The target is 4a-hydroxytetrahydrobiopterin dehydratase from Celerinatantimonas.

Target sequence: MAKNEQIKANALDQSQISQLLSHLDHWQLQQVDNASRLVKKYRCTQFADAMLLANQIANMAQLENHHPRLTIQSQWVQVVWWSESCQGLTEMDFIMAARCDELAERNVG

Starting antibody Fv, with heavy (HC) and light (LC) chains each numbered sequentially: VH: EVQLVESGGGLVQPGGSLRLSCAASGFTPSGNYMHWVRQAPGKGLEWVASINLLSGSTSYADSVKGRFTISADTSKNTAYLQMNSLRAEDTAVYYCARRRIKIVDGGIYAVMAYWGQGTLVTVSS VL: DIQMTQSPSSLSASVGDRVTITCRASQSIGRYLAWYQQKPGSAPSLLIYSASTLQSGVPSRFSGSRSGTDFTLTISSLQPEDFATYYCQQSYHGSLWTFGQGTKVEIK

Structure prediction before any mutation:
């Protein structure tokens, strides 16, 4: 084999992930479809609060052109970040997770 | 307004115990750490202990491991520092502090954004 | 453990002087370095985070820079209210923190 099969993706390694995760509160790592993902569930008082938070996250995601999976239930929103292009996590996923926390803090107060 | 108020300081003999409290207002308990940082008279700042108010996860400086225990009561929005086997070198003003996560283009950074006024612990015969 | 070596331990300067304070980390910490100011009788306050980003409300005469593991706080034109002790602080891991020993700045 004379040449590389694949251009190296810019996904973070485990050491980088661990260090960045130490700067977040209660985000968890999960393996989904052989890719690392950041997951957090936000508890909400009622469905309208869950929908408000979900819409705020969606608007932010559109402005940043980086999109999460959102799951909305009567009293919670689950948010999942990952980078499809590298099938893993990048620094942007951690930045977006921190921005979600900022949005959630505004709604509590 | 976010406020942190320490209490429980005082004079104690070597080998004695004290319990410090840090009452917080204007915070939600969600997503926050509480930290204790001390400063001996005329000396610099030394981080002592941290607790995540939601998960209960704790960290300690080597100088206090085994002697100090940090805890929290989220229903009262209060963190505690139980100090046992006190030594003269534990004499200091004890501050409680809260971290915030700053987002700067390209990264996320924890900083000690809020500090209480401090409570004095004096350990002497 | 990450050690922070801060220098000088004290200095005297006149109003209008340029003042430089340095911190060295014992290992790479990237930009996970903050600077705090502490005035006598008060708790510390945040000046700079991410090595060079000014906290809101901090005057522009304060600046921070990084070269590898060496970090610098500069006050471009010292003012009377800048009499204080300054601390660097690493936060490479978000819950395990080390302060430098401090630099006391006295105004002549």
């Amino acid at each position: 084999m004379a040449k590389n099969e694949q251009i190296k993706a810019n996904a973070l390694d485990q050491s980088q992930i661990s260090q960045l995760l130490s700067h977040l509160d209660h985000w968890q790592l999960q393996q989904v479809d052989n890719a690392s993902r950041l997951v957090k569930k936000y508890r909400c008082t009622q469905f309208a609060d869950a929908m408000l938070l979900a819409n705020q996250i969606a608007n932010m995601a559109q402005l940043e052109n980086h999109h999460p999976r959102l799951t909305i239930q009567s009293q919670w929103v689950q948010v999942v970040w990952w980078s499809e292009s590298c099938q893993g996590l990048t620094e942007m996923d951690f930045i977006m997770a921190a921005r979600c926390d900022e949005l959630a803090e505004r709604n509590v107060g | 307004e976010v406020q942190l108020v320490e209490s429980g300081g005082g004079l104690v003999q070597p080998g004695g115990s004290l319990r410090l409290s840090c009452a917080a207002s204007g915070f939600t308990p969600s997503g926050n750490y509480m930290h204790w940082v001390r400063q001996a008279p005329g000396k610099g700042l030394e981080w002592v202990a941290s607790i995540n108010l939601l998960s209960g996860s704790t960290s300690y400086a080597d100088s206090v491991k085994g002697r100090f225990t940090i805890s929290a009561d989220t229903s009262k929005n209060t963190a505690y520092l139980q100090m046992n086997s006190l030594r003269a070198e534990d004499t200091a003003v004890y501050y409680c502090a809260r971290r915030r996560i700053k987002i700067v283009d390209g990264g996320i950074y924890a900083v000690m954004a809020y500090w209480g006024q401090g409570t004095l612990v004096t350990v002497s015969s | 453990d990450i050690q922070m070596t801060q220098s000088p331990s004290s200095l005297s300067a006149s109003v209008g002087d340029r003042v430089t304070i340095t911190c060295r980390a014992s290992q790479s910490i990237g930009r996970y370095l903050a600077w705090y100011q502490q005035k006598p009788g008060s708790a510390p306050s945040l000046l700079i985070y991410s090595a060079s980003t000014l906290q809101s409300g901090v005057p522009s005469r304060f600046s921070g820079s990084r070269s590898g593991t060496d970090f610098t706080l500069t006050i471009s034109s010292l003012q009377p209210e800048d009499f204080a002790t300054y601390y660097c602080q690493q936060s490479y891991h978000g819950s395990l923190w080390t302060f430098g020993q401090g630099t006391k700045v006295e105004i002549k």

All structures and binding outcomes here are computed, with no affinity measurements behind them.

## Round 1

What does HC Arg99Tyr/Tyr109Asn with LC Gly94Ser do?

Prediction: Binding is much weaker. HC Arg99 loses its salt bridge to target Asp25 and its hydrogen bond to the Ser22 backbone. The antibody sits differently, with LC Ser94 bonding to target Glu64 instead of Ser22. Neutral tyrosine cannot replace the charge, a plausible cause. The start remains the working design.

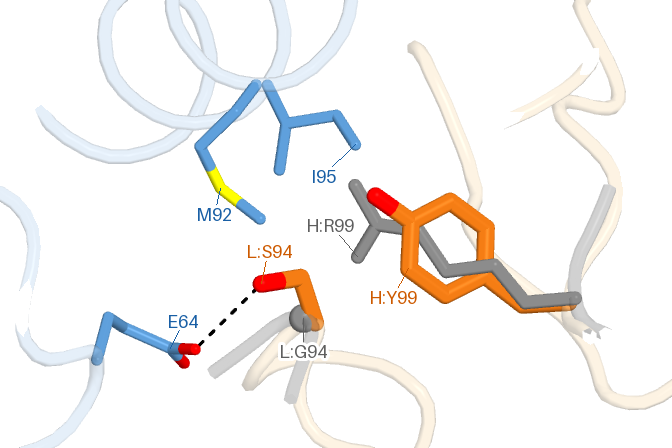
HC Arg99Tyr and LC Gly94Ser, overlaid near target Glu64, Met92 and Ile95, with old side chains gray, new ones orange and target residues blue. The close-ups each come from a single predicted structure, whose polar contacts are dashed; the discussion ignores those that don't recur across predictions.

## Round 2

How does HC Gly106Ser fare alone?

Prediction: It binds more strongly and becomes the working design. Either residue only grazes target Glu91 and Ile95. Elsewhere, the HC Asn32 backbone gains a hydrogen bond to target Asp25, while HC Thr28 leaves Val108. Serine may act indirectly, by restraining CDR-H3.

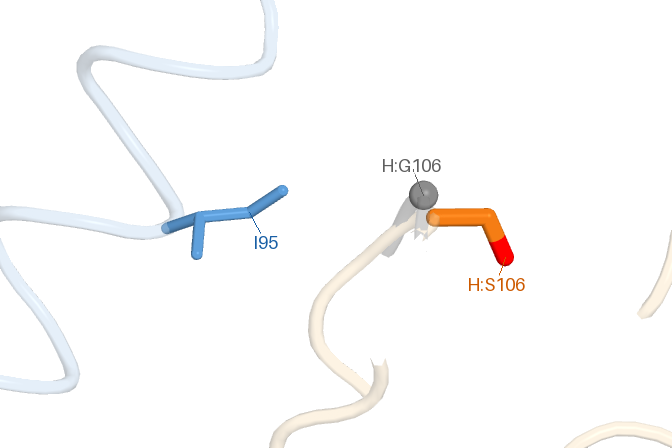
HC Gly106Ser beside target Ile95.

## Round 3

What follows from HC Ser30Leu/Ile103Asp/Ala110Leu?

Prediction: Binding is far weaker, and the edits are dropped. No reliable complex emerges, so explanations are tentative. Leucine cannot keep HC Ser30's hydrogen bond to target Glu105, and may crowd His23 where HC Ala110 fitted. HC Ile103 lay against target Ala98, Arg99 and Glu102, where aspartate could meet repulsion from the glutamate.

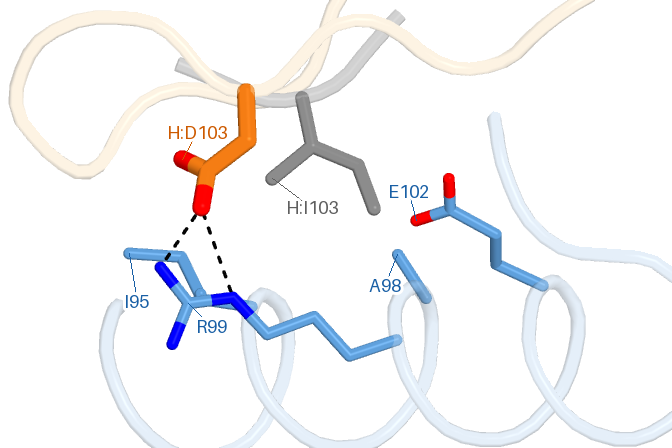
HC Ile103Asp with target Ile95, Ala98, Arg99 and Glu102.

## Round 4

What about HC Ser30Ala/Arg99Tyr with LC Tyr92Ile?

Prediction: The working design stays, as this variant binds much more weakly. The antibody shifts: HC Tyr99 rests on target Met92 and Ile95, and LC Ile92 on target Arg99. Their former bonds to Gln19, Ser22, His23, Leu24 and Asp25 vanish, as does HC Ser30's to Glu105. Both displaced complexes share Arg99Tyr, suggesting that the arginine anchors the antibody.

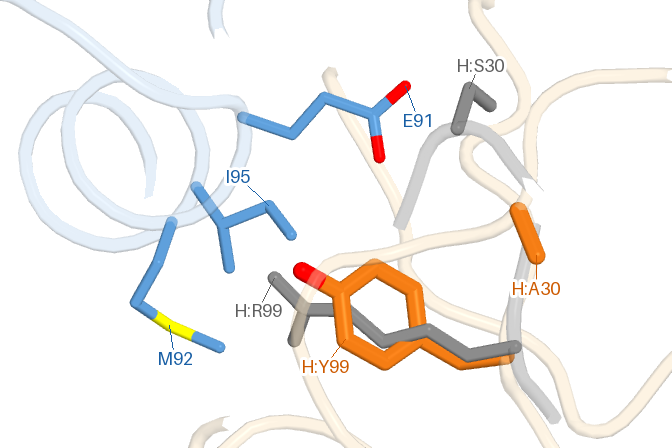
HC Arg99Tyr/Ser30Ala, overlaid near target Glu91, Met92 and Ile95.

## Round 5

How does binding respond to HC Asn52Asp/Leu54Lys/Val104Thr?

Prediction: It grows stronger, and all three edits are kept. In CDR-H2, Asp52 hydrogen-bonds to target His26, where asparagine had no lasting contact. Lys54 rests against His26 as leucine did, and HC Thr104 stays peripheral. A carboxylate is a good partner for histidine, although this round cannot apportion credit.

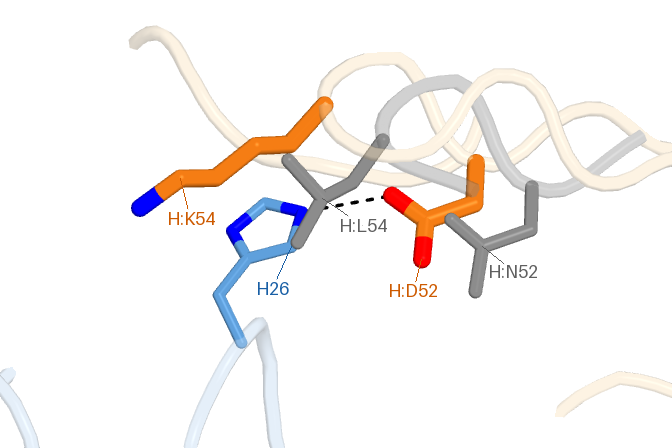
HC Leu54Lys/Asn52Asp around target His26.

## Round 6

Where does HC Arg100Lys/Ala110Lys with LC Gly94Ser lead?

Prediction: To much weaker binding, so none is retained. HC Lys100 misses arginine's salt bridge to target Glu105. HC Lys110 reaches the target Ser22 backbone, but alanine's backbone bond to His23 disappears, along with LC Gly94's to Ser22 and HC Arg99's to Ser22 and Leu24. Larger side chains may disturb this close fit.

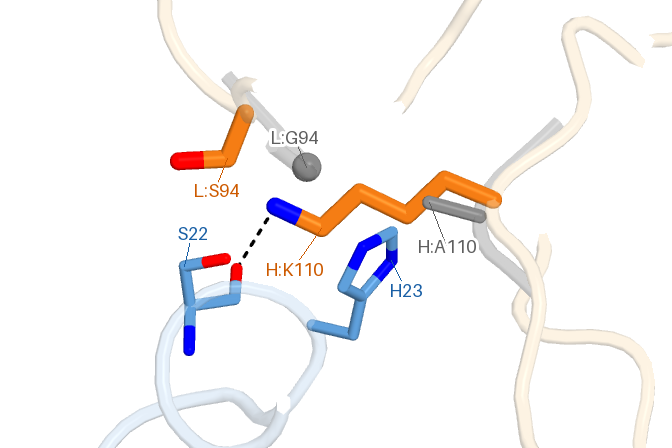
HC Ala110Lys and LC Gly94Ser beside target Ser22 and His23.

## Round 7

What happens with LC Ser91Trp/Tyr92Phe/Ser95Tyr?

Prediction: Binding becomes far weaker, and the edits are discarded. These CDR-L3 positions keep their backbone bonds to target Gln19 and His23, while Trp91 adds packing on His23 and Tyr95 on Ser22. The contacts do not explain the loss.

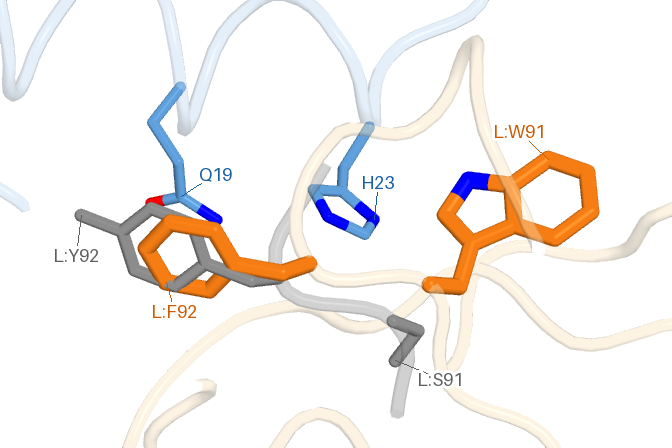
LC Tyr92Phe/Ser91Trp against target Gln19 and His23.

## Round 8

What is the effect of HC Gly107Ser/Tyr109Ser with LC Gly94Asn?

Prediction: Much weaker binding leaves the working design unchanged. HC Ser107 skims target Leu20 and Ile95, and HC Ser109 loses tyrosine's faint contact with His23. LC Asn94 bonds to the target Ser22 backbone, replacing glycine's own backbone bond. These small differences explain little; altered loop shape is a possibility.

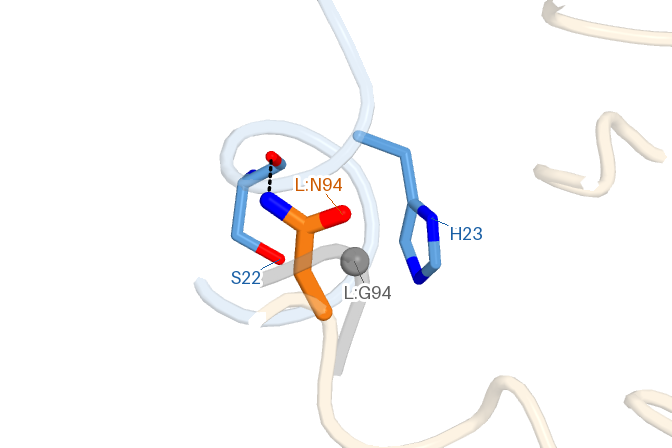
LC Gly94Asn near target Ser22 and His23.

## Round 9

How does HC Pro29Leu/Arg100Lys/Ile101Thr compare?

Prediction: Binding is stronger, giving a new working design. Threonine's hydroxyl allows a hydrogen bond to the target His23 backbone, where isoleucine only packed. HC Lys100 keeps the Glu105 salt bridge this time, and HC Leu29 makes no stable contact. HC Tyr33 now engages target Asp25 and His26. The added polar contacts may explain the gain.

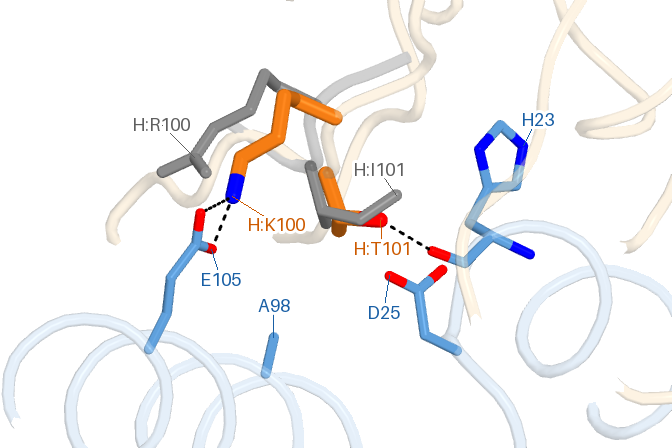
HC Ile101Thr/Arg100Lys with target His23, Asp25, Ala98 and Glu105.

## Round 10

What comes of HC Tyr33His/Asp52Glu with LC Tyr32Val?

Prediction: The variant binds far more weakly and is set aside. HC Glu52 preserves the bond to target His26, but HC His33 loses it and scarcely reaches Asp25. LC Val32 gives up tyrosine's bond to target Gln19 and most of its packing on Gln19 and His23. Both tyrosines probably supply useful reach, ring surface and a hydroxyl.

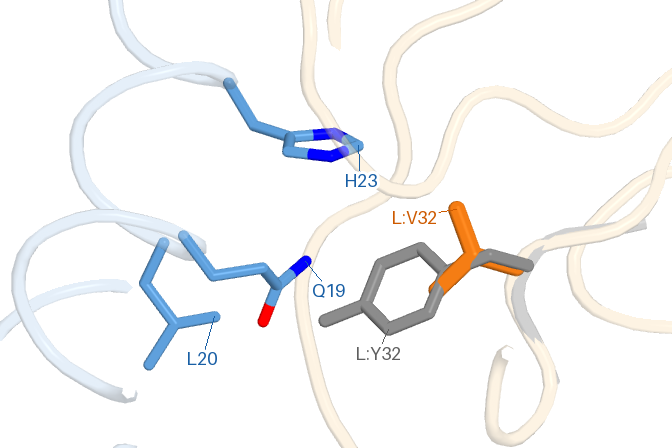
LC Tyr32Val near target Gln19, Leu20 and His23.

## Round 11

What does HC Lys54Leu do alone?

Prediction: Binding is about the same, and lysine stays. Both side chains lie against target His26, so their hydrocarbon portions seem to matter more than charge. This hints that round 5's gain came from its other edits.

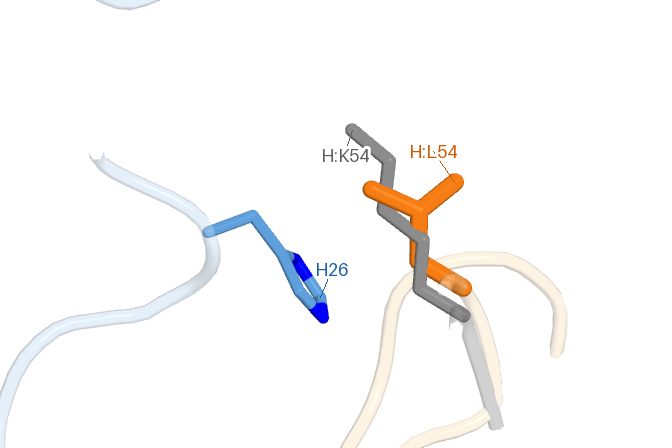
HC Lys54Leu beside target His26.

## Round 12

How about HC Ile103Tyr/Gly107Glu with LC Gly94Asn?

Prediction: Weaker binding keeps these edits out. HC Tyr103 retains isoleucine's packing and adds a hydrogen bond to target Glu102, while HC Glu107 only brushes Ile95. LC Asn94 again bonds to target Ser22, but LC Tyr32, Tyr92 and His93 lose contacts with Gln19, His23 and Ser22, respectively. Those losses may outweigh the new bond.

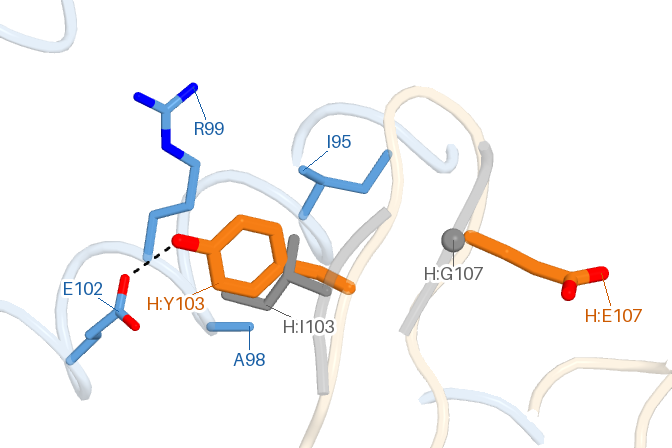
HC Ile103Tyr/Gly107Glu near target Ile95, Ala98, Arg99 and Glu102.

## Round 13

What changes with HC Thr101Arg?

Prediction: Binding is much weaker, so threonine stays. Arginine trades the bond to the target His23 backbone for a salt bridge to Asp25. HC Tyr33 loses its hold on Asp25 and His26, and HC Asp105 approaches the like-charged target Glu64. The long side chain apparently disrupts more than its charge repays.

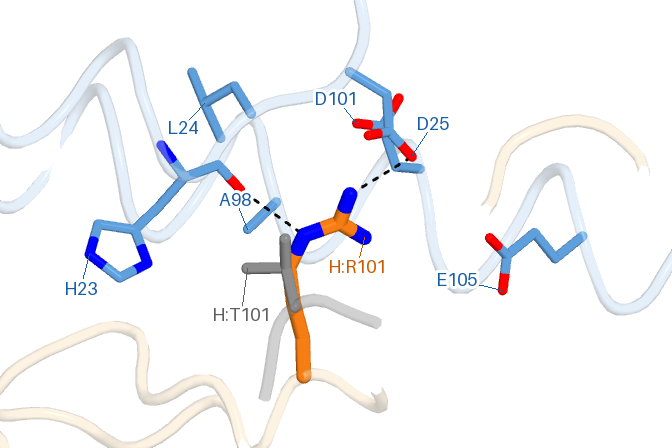
HC Thr101Arg among target His23, Leu24, Asp25, Ala98, Asp101 and Glu105.

## Round 14

What results from HC Lys54His/Asp105Trp/Gly107Val?

Prediction: The set is rejected, with far weaker binding. HC His54 still lies on target His26, but HC Tyr33 loses its hydrogen bond there. HC Trp105 and Val107 remain at the fringe of target Ile95, adding bulk without real packing. The contacts account only partly for the drop.

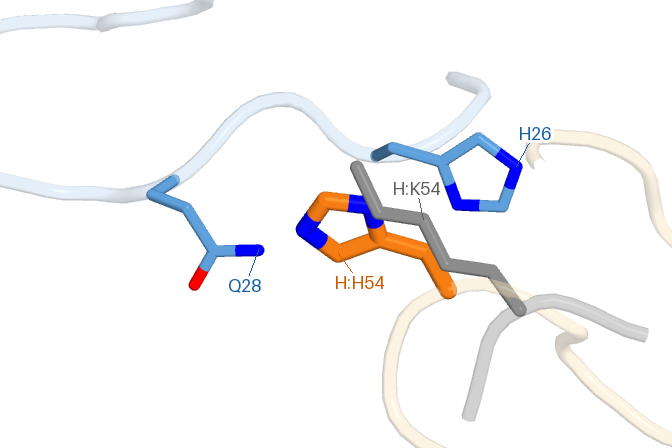
HC Lys54His near target His26 and Gln28.

## Round 15

How does HC Gly107Leu/Tyr109Arg with LC Gly94Ser fare?

Prediction: Binding is much weaker, and the edits are not adopted. The antibody cannot be placed reliably, so new contacts are unknown. Previously, HC Gly107 and Tyr109 grazed target Ile95 and His23, and LC Gly94 bonded to Ser22. The glycines may permit loop shapes that larger residues resist.

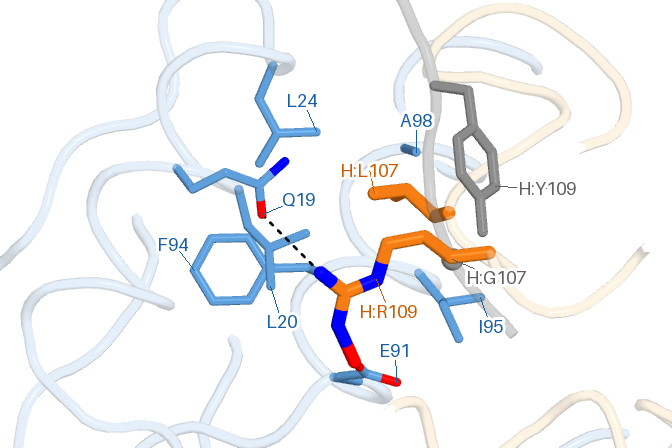
HC Gly107Leu/Tyr109Arg near target Gln19, Leu20, Leu24, Glu91, Phe94, Ile95 and Ala98.

## The resulting design

The best design comes from round 9 and carries HC Pro29Leu/Asn52Asp/Leu54Lys/Arg100Lys/Ile101Thr/Val104Thr/Gly106Ser. Its predicted binding is much stronger than the start's.

Final sequence: VH: EVQLVESGGGLVQPGGSLRLSCAASGFTLSGNYMHWVRQAPGKGLEWVASIDLKSGSTSYADSVKGRFTISADTSKNTAYLQMNSLRAEDTAVYYCARRKTKITDSGIYAVMAYWGQGTLVTVSS VL: DIQMTQSPSSLSASVGDRVTITCRASQSIGRYLAWYQQKPGSAPSLLIYSASTLQSGVPSRFSGSRSGTDFTLTISSLQPEDFATYYCQQSYHGSLWTFGQGTKVEIK

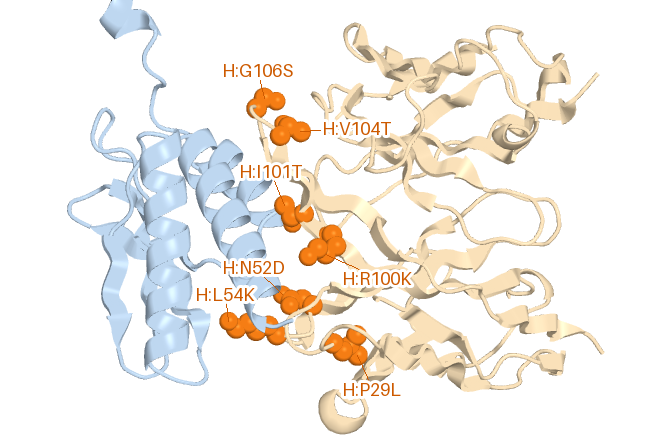
The final complex, with the target pale blue, the binder pale orange and changed side chains as orange spheres.

## What the target wants

The predictions favor a close polar fit along target Gln19 to His26, where a helix gives way to a loop. HC Arg99 supplies a positive charge for Asp25, small polar HC Thr101 bonds to the His23 backbone, and acidic HC Asp52 meets His26. Tyrosines at HC 33 and LC 32 combine packing with hydrogen bonds, while HC 54 accepts lysine or leucine. HC Ala110 and LC Ser91, Tyr92 and Gly94 bond through their backbones.

Alongside, target Leu24, Phe94 and Ile95 meet hydrophobic HC Ile108, and Ala98, Arg99 and Glu102 meet HC Ile103. Target Glu105 pairs with basic HC Arg98 and Lys100.

The predictions disfavor arginine at HC 101. They also caution against replacing HC Arg99 or those two tyrosines at HC 33 and LC 32, adding bulk to CDR-L3, or enlarging HC Gly107, HC Ala110 or LC Gly94, although these changes appear only in combination with others.